A lone arginine projected from a largely hydrophobic strand near the C-terminus of the target, a carboxypeptidase-like regulatory domain-containing protein from Seonamhaeicola. That strand, the turn before it and a nonpolar N-terminal helix formed the site for a nanobody. All structures and binding outcomes described here were predicted by computer rather than measured.

The target sequence was: MKTIKLLLLLFFVGNSYLHAQKITGKVSSSKKGLHAVKVYLKGTAKESTTDKSGLFTIENVEPGTYTIVASYDGYKNVEKEITVEGHVTIIRLVLKEDES

The starting nanobody, numbered sequentially rather than by an antibody scheme, was: QVQLQESGGGLVQAGGSLRLTCALSERFSKRSGHGWFRQPPGKEREFVASLKGSGGQTHYTDSVKGRFTISRDNAENTLYLQMNSLKTEDTAVYYCAALVRHPNDEDMYTLYWGQGTQVTVSS

This is the structural model for those sequences.
């Protein structure tokens, strides 16, 4: 199932400018996409907010290594180191509820 | 180093055929997704065709269905685009693409494009 969904994502992102590098992906919990999650690259101004299906896109990212962060009220933050070296980096982020 | 190299572009008259070839490194073996994109003059890059890994399922944009065929030779690790009944609208730089899963993180993929090969269809 993941492979087919990732191929469908190619249809949505395939019309980008050649020079633009982007990060796109989905934020979910328990296999359900999360709406309105803040997703950002630590130490940069690059950020996005997930849509109703949990999808996000961060545009115009320079090549390099970054820490991507997903932040959502009631959930533990997720941080992940990523390398932007191709034309599109596609990533899935999974949040867990904060059961304090 | 990841490398995709397209070849087989050129000038062809409308109604003609070309076969584009993409040499894939071993990193793009049978688990990778593959495809072709094109960028017409003055326009954004657009999807042309895709090939799912070992299952062989294909997808085509409507404007090329019945005329273009994507295929892969696993023994030669080579991706092809057979283009028949070419039209002037098919004039573009054609890019081979690969979807690579990160080796240590199954939730992260990178999409790569090659340098492109020019296809020019004259009337």
């Amino acid at each position: 199932m993941k492979t087919i969904k990732l191929l469908l994502l190619l249809f949505f992102v395939g019309n980008s400018y050649l020079h633009a590098q982007k990060i796109t992906g989905k934020v979910s919990s328990s296999k359900k996409g999360l709406h309105a999650v803040k997703v950002y690259l630590k130490g940069t101004a690059k950020e996005s907010t997930t849509d109703k299906s949990g999808l996000f896109t961060i545009e115009n990212v320079e090549p390099g290594t970054y820490t991507i962060v997903a932040s959502y009220d009631g959930y533990k933050n997720v941080e992940k180191e990523i390398t932007v070296e191709g034309h599109v980096t596609i990533i899935r982020l999974v949040l867990k509820e904060d059961e304090s | 180093q990841v490398q995709l190299q397209e070849s087989g572009g050129g000038l062809v008259q409308a109604g003609g055929s070309l076969r584009l070839t993409c040499a894939l490194s071993e990193r793009f073996s049978k688990r990778s997704g593959h495809g072709w994109f094109r960028q017409p003059p003055g326009k954004e890059r657009e999807f042309v065709a895709s090939l799912k890994g070992s299952g062989g399922q294909t997808h085509y944009t409507d404007s090329v269905k019945g005329r273009f065929t994507i295929s892969r030779d696993n023994a030669e690790n080579t991706l092809y685009l057979q283009m028949n009944s070419l039209k002037t609208e098919d004039t573009a730089v054609y890019y081979c693409a690969a979807l690579v899963r990160h080796p240590n993180d199954e939730d992260m993929y990178t999409l790569y494009w090659g340098q492109g090969t020019q296809v020019t269809v004259s009337s």

The nanobody's CDR3 lay along the target strand from H87 to that arginine, R92, paired with it through backbone hydrogen bonds. Binder residues F37, R45, F47 and H59 rested against the target's N-terminal segment. Each mutant was compared with the working design, the best so far, which was initially the starting nanobody. Below, mutated positions belong to the binder and the residues they contact belong to the target.

The first mutant combined K30G in CDR1 with D107Y in CDR3. K30 had no steady contact, while D107 packed against R92 and held it by a salt bridge and backbone pairing. Predicted binding was essentially unchanged. The pose shifted, but tyrosine kept the packing and backbone pairing, suggesting that the charge was dispensable here.

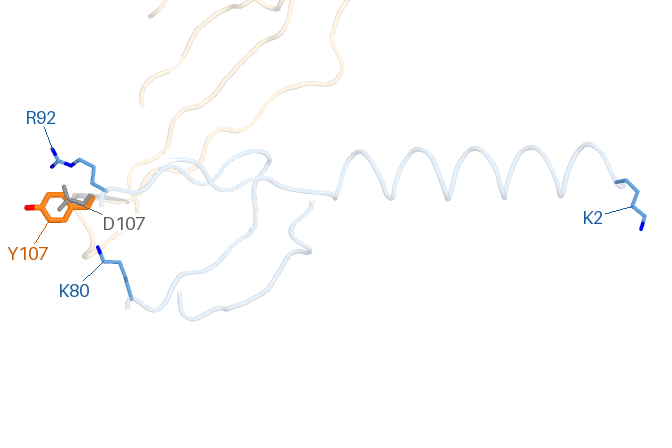
D107Y is shown with target K2, K80 and R92, with the old side chain gray, the new one orange and the target's residues blue. Dashes in these pictures mark polar contacts in a single prediction; some don't hold up in repeat predictions, and the text doesn't count them.

E106F replaced a CDR3 glutamate that had no lasting hold on the target. The prediction showed neither gain nor loss. Phenylalanine also found no partner, so its added hydrophobic surface apparently went unused.

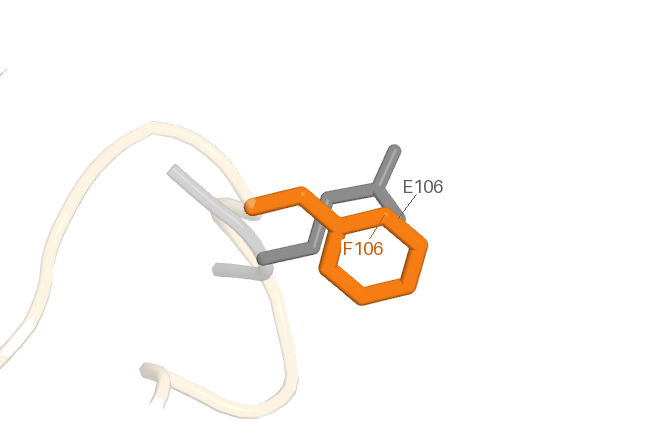
E106F is shown with the old binder laid onto the new pose and no target residue near enough to draw.

D107L and Y109A together removed the aspartate facing R92 and a CDR3 tyrosine that packed on L6 and paired with the backbone of I90. Predicted binding held level. The salt bridge and the L6 contact disappeared, but both positions kept their backbone hydrogen bonds, which probably mattered more.

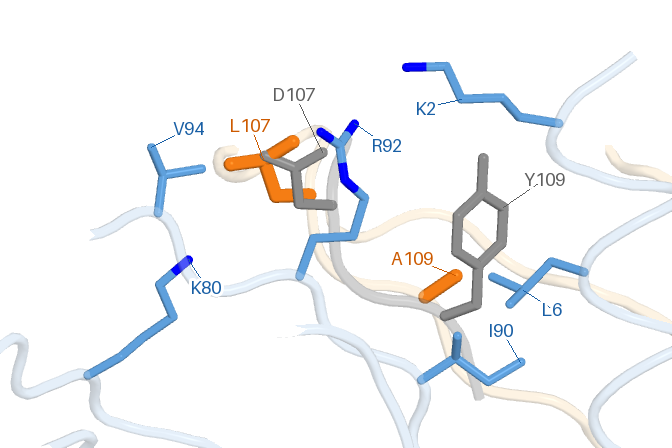
D107L and Y109A are shown with target K2, L6, K80, I90, R92 and V94.

L99T altered a CDR3 leucine that only grazed L6, L10 and I90. It made no appreciable difference to the prediction. The smaller, more polar threonine brushed I90 alone, and there had probably been little packing to lose.

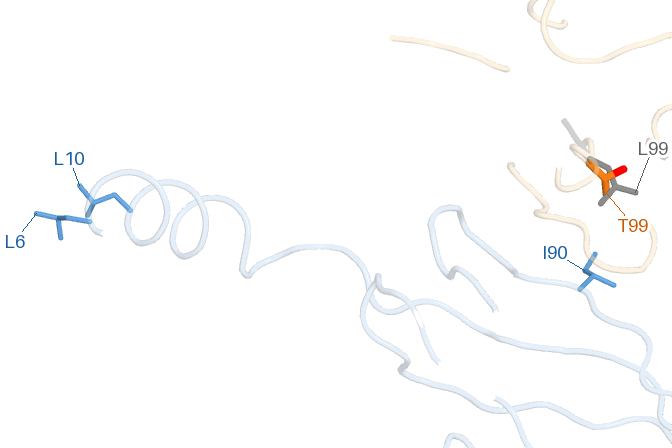
L99T is shown with target L6, L10 and I90.

E106I and D107S took away adjacent acids, the first without a steady partner and the second bridged to R92. Predicted binding stayed about the same. I106 remained unengaged, and S107 kept only the backbone pairing, which needs no particular side chain.

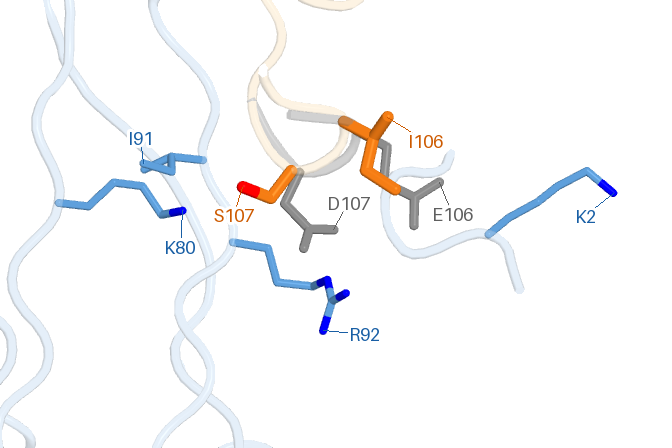
E106I and D107S are shown with target K2, K80, I91 and R92.

D107N exchanged the aspartate bridged to R92 for a neutral amide of similar shape. The computed result matched the working design. Asparagine preserved the packing and backbone pairing, giving the cleanest evidence that the salt bridge added little in this setting. The starting nanobody remained the working design.

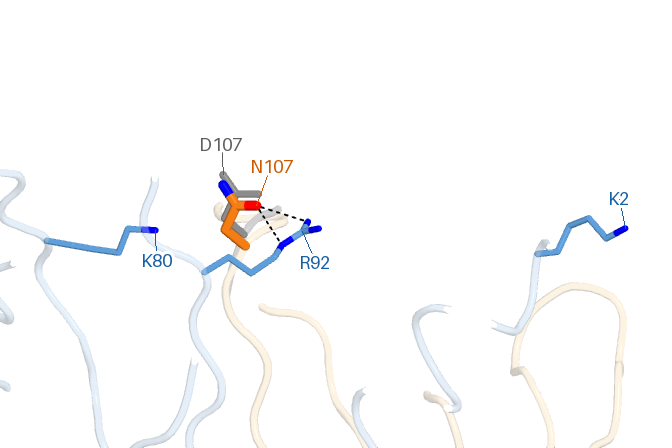
D107N is shown with target K2, K80 and R92.

K52R in CDR2 was paired with Y112W in CDR3. K52 lightly touched T3 and L7, while Y112 packed on E85 and G86 and hydrogen-bonded to E85. A predicted gain made this mutant the working design. In a shifted pose, R52 had no steady contact, and W112 covered E85 and G86 without the hydrogen bond. The broader ring may have suited the turn, where glycine leaves the backbone exposed, but neither mutation was tested alone.

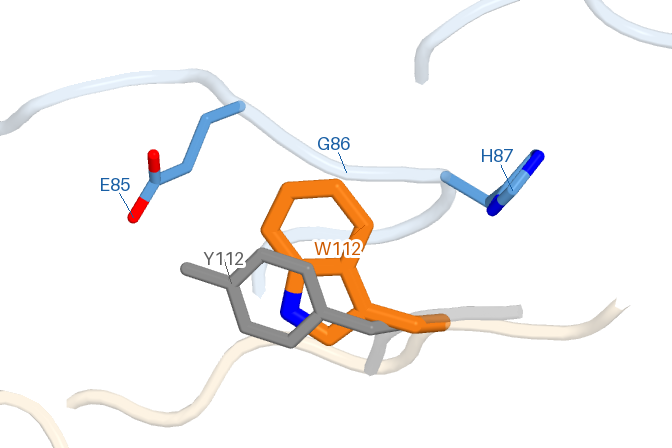
Y112W is shown with target E85, G86 and H87.

The next mutant carried R27D and L111Q. In the working design, R27 of CDR1 formed a salt bridge with E85, while L111 of CDR3 packed on V88 and paired with the backbone of H87 and V88. No clear change was predicted. D27 lost the bridge, but Q111 kept the leucine's contacts, perhaps because the methylene groups of glutamine could still lie against valine.

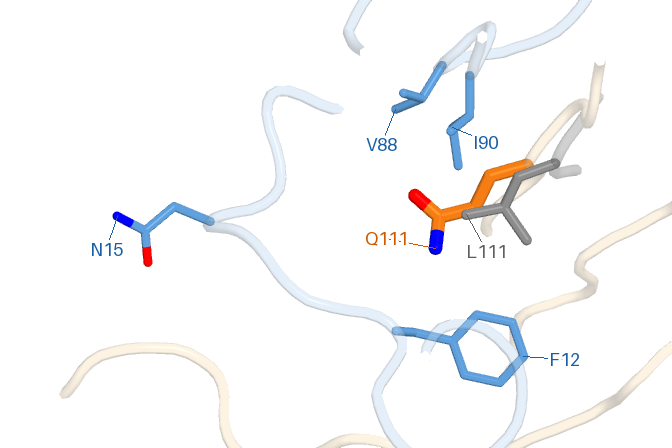
L111Q is shown with target F12, N15, V88 and I90.

R52D reversed the charge of a residue with no steady contact, and W112Y restored tyrosine where tryptophan had covered E85 and G86. The result was a predicted loss. D52 found no partner, while Y112 regained its hydrogen bond to E85 but packed only on G86. Coverage of the turn may have been worth more than that bond, although the charge reversal could also have contributed.

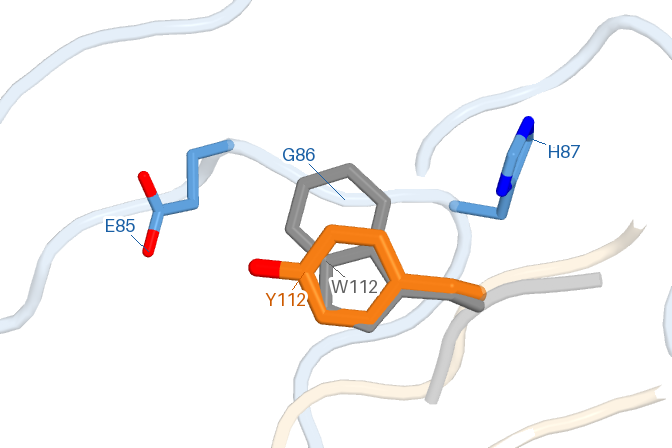
W112Y is shown with target E85, G86 and H87.

M108L changed a CDR3 methionine that packed among I82, T89 and I91. Predicted binding was comparable to that of the working design. Leucine no longer reached T89 but retained both isoleucines, so another aliphatic side chain seemed adequate for this patch.

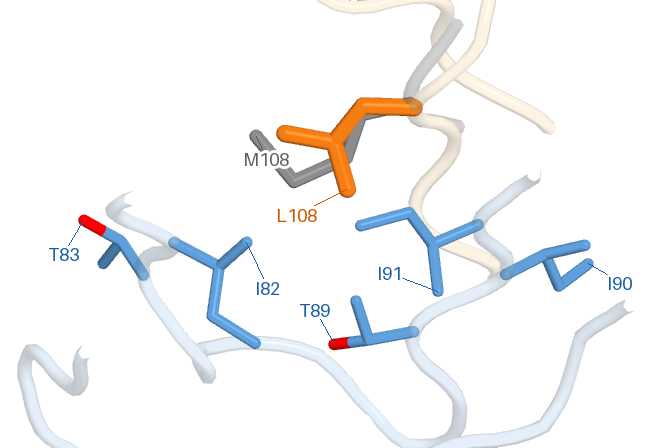
M108L is shown with target I82, T83, T89, I90 and I91.

Y109S and L111R were introduced together. Y109 now packed on I4 and paired with the backbone of I90, while L111 lay on V88 and paired with the same strand. The predicted loss was large, and no reliable pose emerged. Since alanine at 109 and glutamine at 111 had been tolerated in other mutants, a charge beside nonpolar V88 was a plausible cause, as was losing both hydrophobic side chains at once.

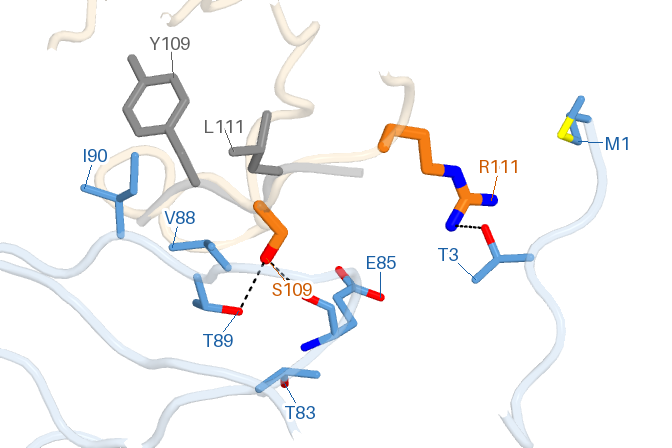
Y109S and L111R are shown with target M1, T3, T83, E85, V88, T89 and I90.

L99I moved the branch point of a leucine that, in the working design, packed on L8. The prediction was essentially unaffected. Isoleucine settled on L6 as the pose shifted, apparently trading one nonpolar contact for a similar one.

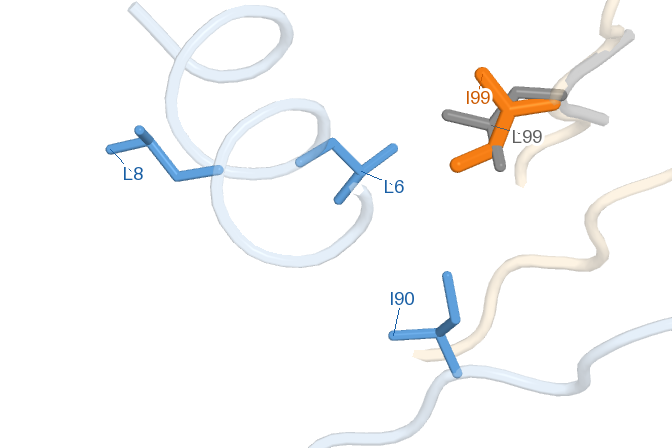
L99I is shown with target L6, L8 and I90.

R27K and W112L changed two neighbors of E85: the arginine bridged to it and the tryptophan packed on it and on G86. A predicted loss followed. K27 made no steady contact, L112 retained only G86, and the binder's M108 slipped off I91. Because the bridge had been lost before without penalty, reduced contact with the turn at 112 was the likelier explanation.

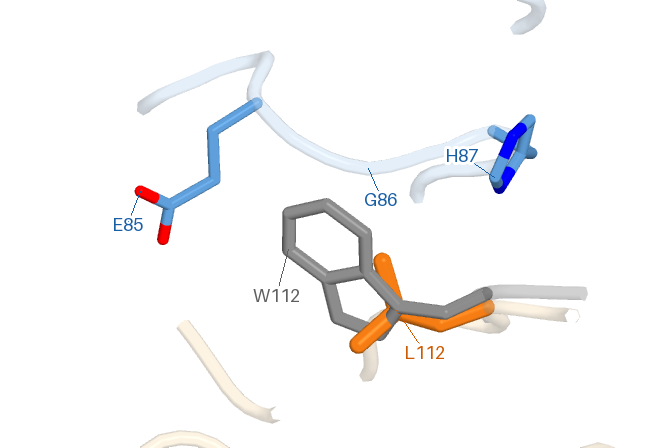
W112L is shown with target E85, G86 and H87.

Y109W enlarged the ring that packed on I4, and W112N replaced the ring over E85 and G86 with a small amide. This pair brought a predicted gain and became the working design. W109 packed on I90 while keeping its backbone pairing, and N112 hydrogen-bonded to H87, including its backbone. Elsewhere, binder Q1 bonded to the G86 backbone and L99 met L7, while the R27 bridge and the contact of M108 with I91 lapsed. Nonpolar packing on the strand and polar bonding at the turn may both have helped, but their shares could not be separated.

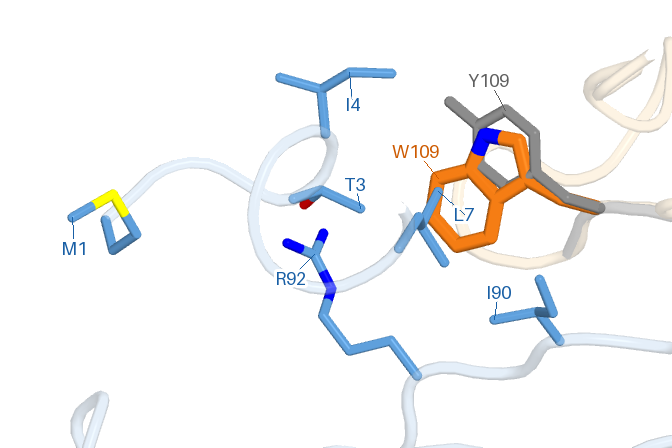
Y109W is shown with target M1, T3, I4, L7, I90 and R92.

D107S was then combined with L111M. D107 still bridged to R92, and L111 now packed on F11 as well as V88. The prediction registered a loss. S107 gave up the bridge, though it stayed on R92 and added a hydrogen bond to K80, while M111 kept only its backbone pairing. Serine at 107 had been tolerated earlier, so the lost packing at 111 was the more likely cause.

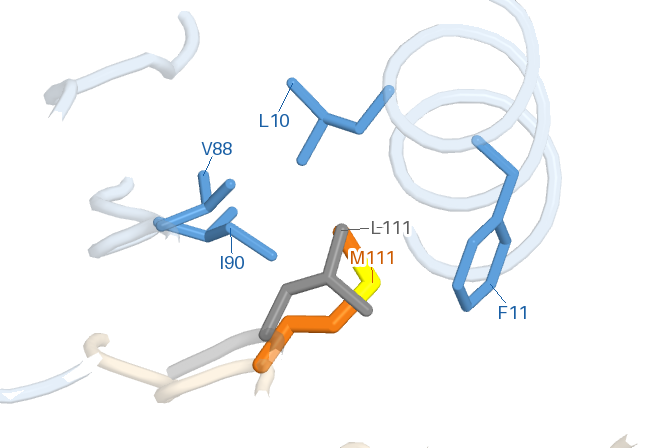
L111M is shown with target L10, F11, V88 and I90.

L111F and N112L replaced the leucine on F11 and V88 and the asparagine bonded to H87. A loss was predicted for the pair. F111 kept V88 and its backbone pairing but traded F11 for L10, and L112 only skimmed G86 and H87. Leucine cannot make the amide's hydrogen bonds, which may explain the result, although the bulkier ring at 111 could also have disturbed the fit.

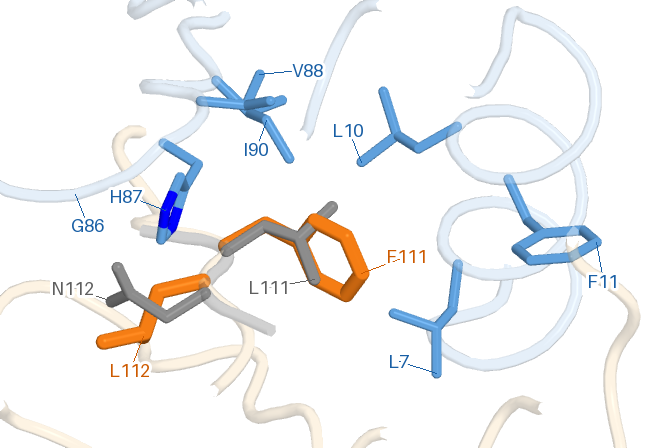
L111F and N112L are shown with target L7, L10, F11, G86, H87, V88 and I90.

W109R and T110I altered the middle of the paired CDR3 segment, where W109 packed on I90 and T110 made only glancing contact with G86 and V88. The mutant showed a large predicted loss and could not be placed on the target with confidence. Arginine at 109 would have brought a positive charge next to nonpolar I90 and the like-charged R92, a plausible cause, though a role for I110 could not be excluded.

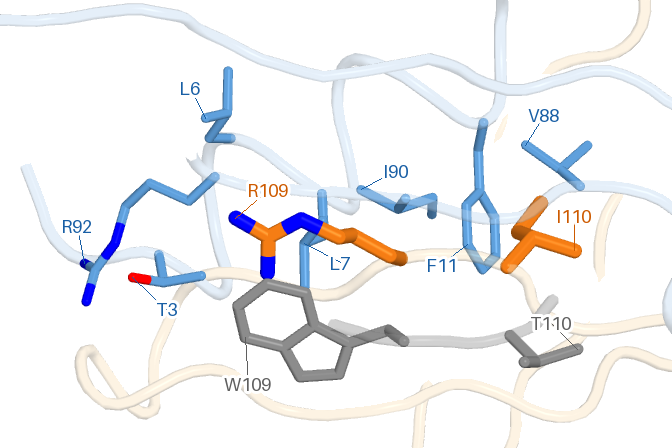
W109R and T110I are shown laid onto the earlier design's pose, with target T3, L6, L7, F11, V88, I90 and R92.

T110H changed only the threonine that brushed G86 and V88. It yielded a predicted gain and was carried forward as the working design. Histidine hydrogen-bonded to E85 and the backbone of T83 and packed on E85 and T89, while the binder's M108 recovered I91. The longer, polar ring seemed to reach partners that threonine could not, and here the gain belonged to a single mutation.

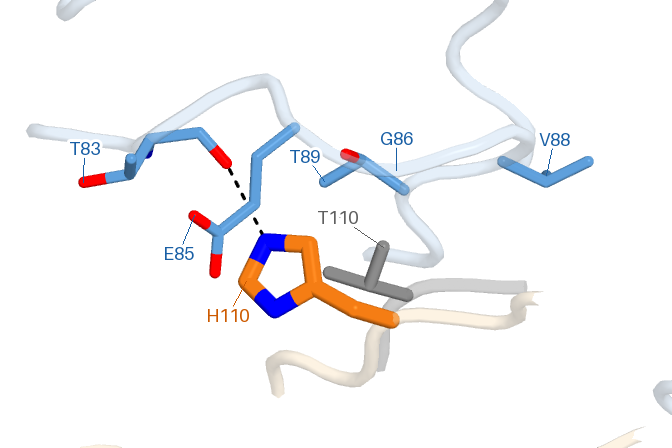
T110H is shown with target T83, E85, G86, V88 and T89.

S50T added a methyl group to a CDR2 residue with no steady contact, and M108F put a ring in place of the methionine among I82, T89 and I91. Together they produced a large predicted loss. T50 remained unengaged, while F108 kept I82 and T89 but exchanged I91 for T83. The rigid ring may have fitted poorly where methionine and leucine had served, but the contacts did not explain so large a drop, and S50T may have contributed.

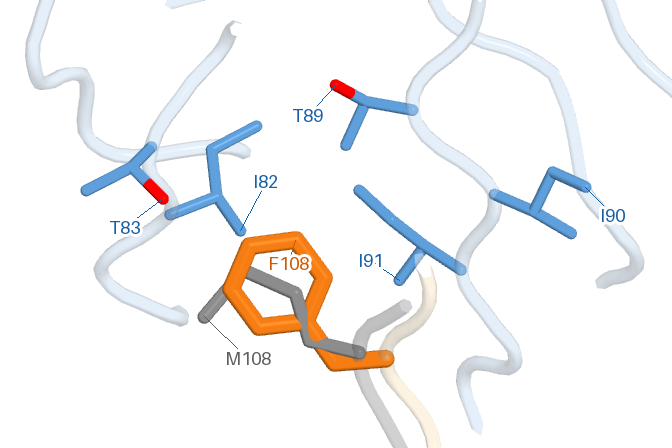
M108F is shown with target I82, T83, T89, I90 and I91.

The best design overall was therefore the T110H mutant, which differed from the start by K52R, Y109W, T110H and Y112N. It showed a large predicted gain over the starting nanobody and had a confidently modelled interface.

Its sequence was: QVQLQESGGGLVQAGGSLRLTCALSERFSKRSGHGWFRQPPGKEREFVASLRGSGGQTHYTDSVKGRFTISRDNAENTLYLQMNSLKTEDTAVYYCAALVRHPNDEDMWHLNWGQGTQVTVSS

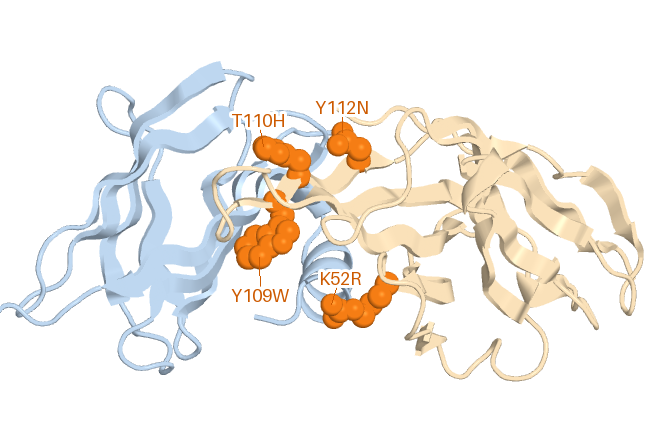
The final complex is shown with the target pale blue, the binder pale orange and the side chains that differ from the start as orange spheres.

Taken together, the predictions favored a CDR3 that paired with the target strand through the backbones of positions 107, 109 and 111, with each side chain matched to its surroundings. Position 108 suited methionine or leucine against I82 and I91. Position 109 ended as a tryptophan on L7, I90 and R92, and position 111 was best left as leucine on F11 and V88. Binder W113 extended this nonpolar surface, while F37 and F47 lay on the helix at F12. The clearest single preference was for histidine at 110, a polar ring able to reach T83 and E85.

Position 112 appeared in predicted gains as tryptophan or asparagine, though always with another mutation, and N112 held no steady contact in the final model. R52 was likewise of uncertain value, ending near the like-charged K2 of the target. The predictions were largely indifferent to the substitutions tried at 99 and 106 and, in the starting design, to the charge at 107. They disfavored mutants carrying arginine at 109 or 111, phenylalanine at 108, methionine or phenylalanine at 111, or leucine at 112, although each of these was seen only alongside a second mutation.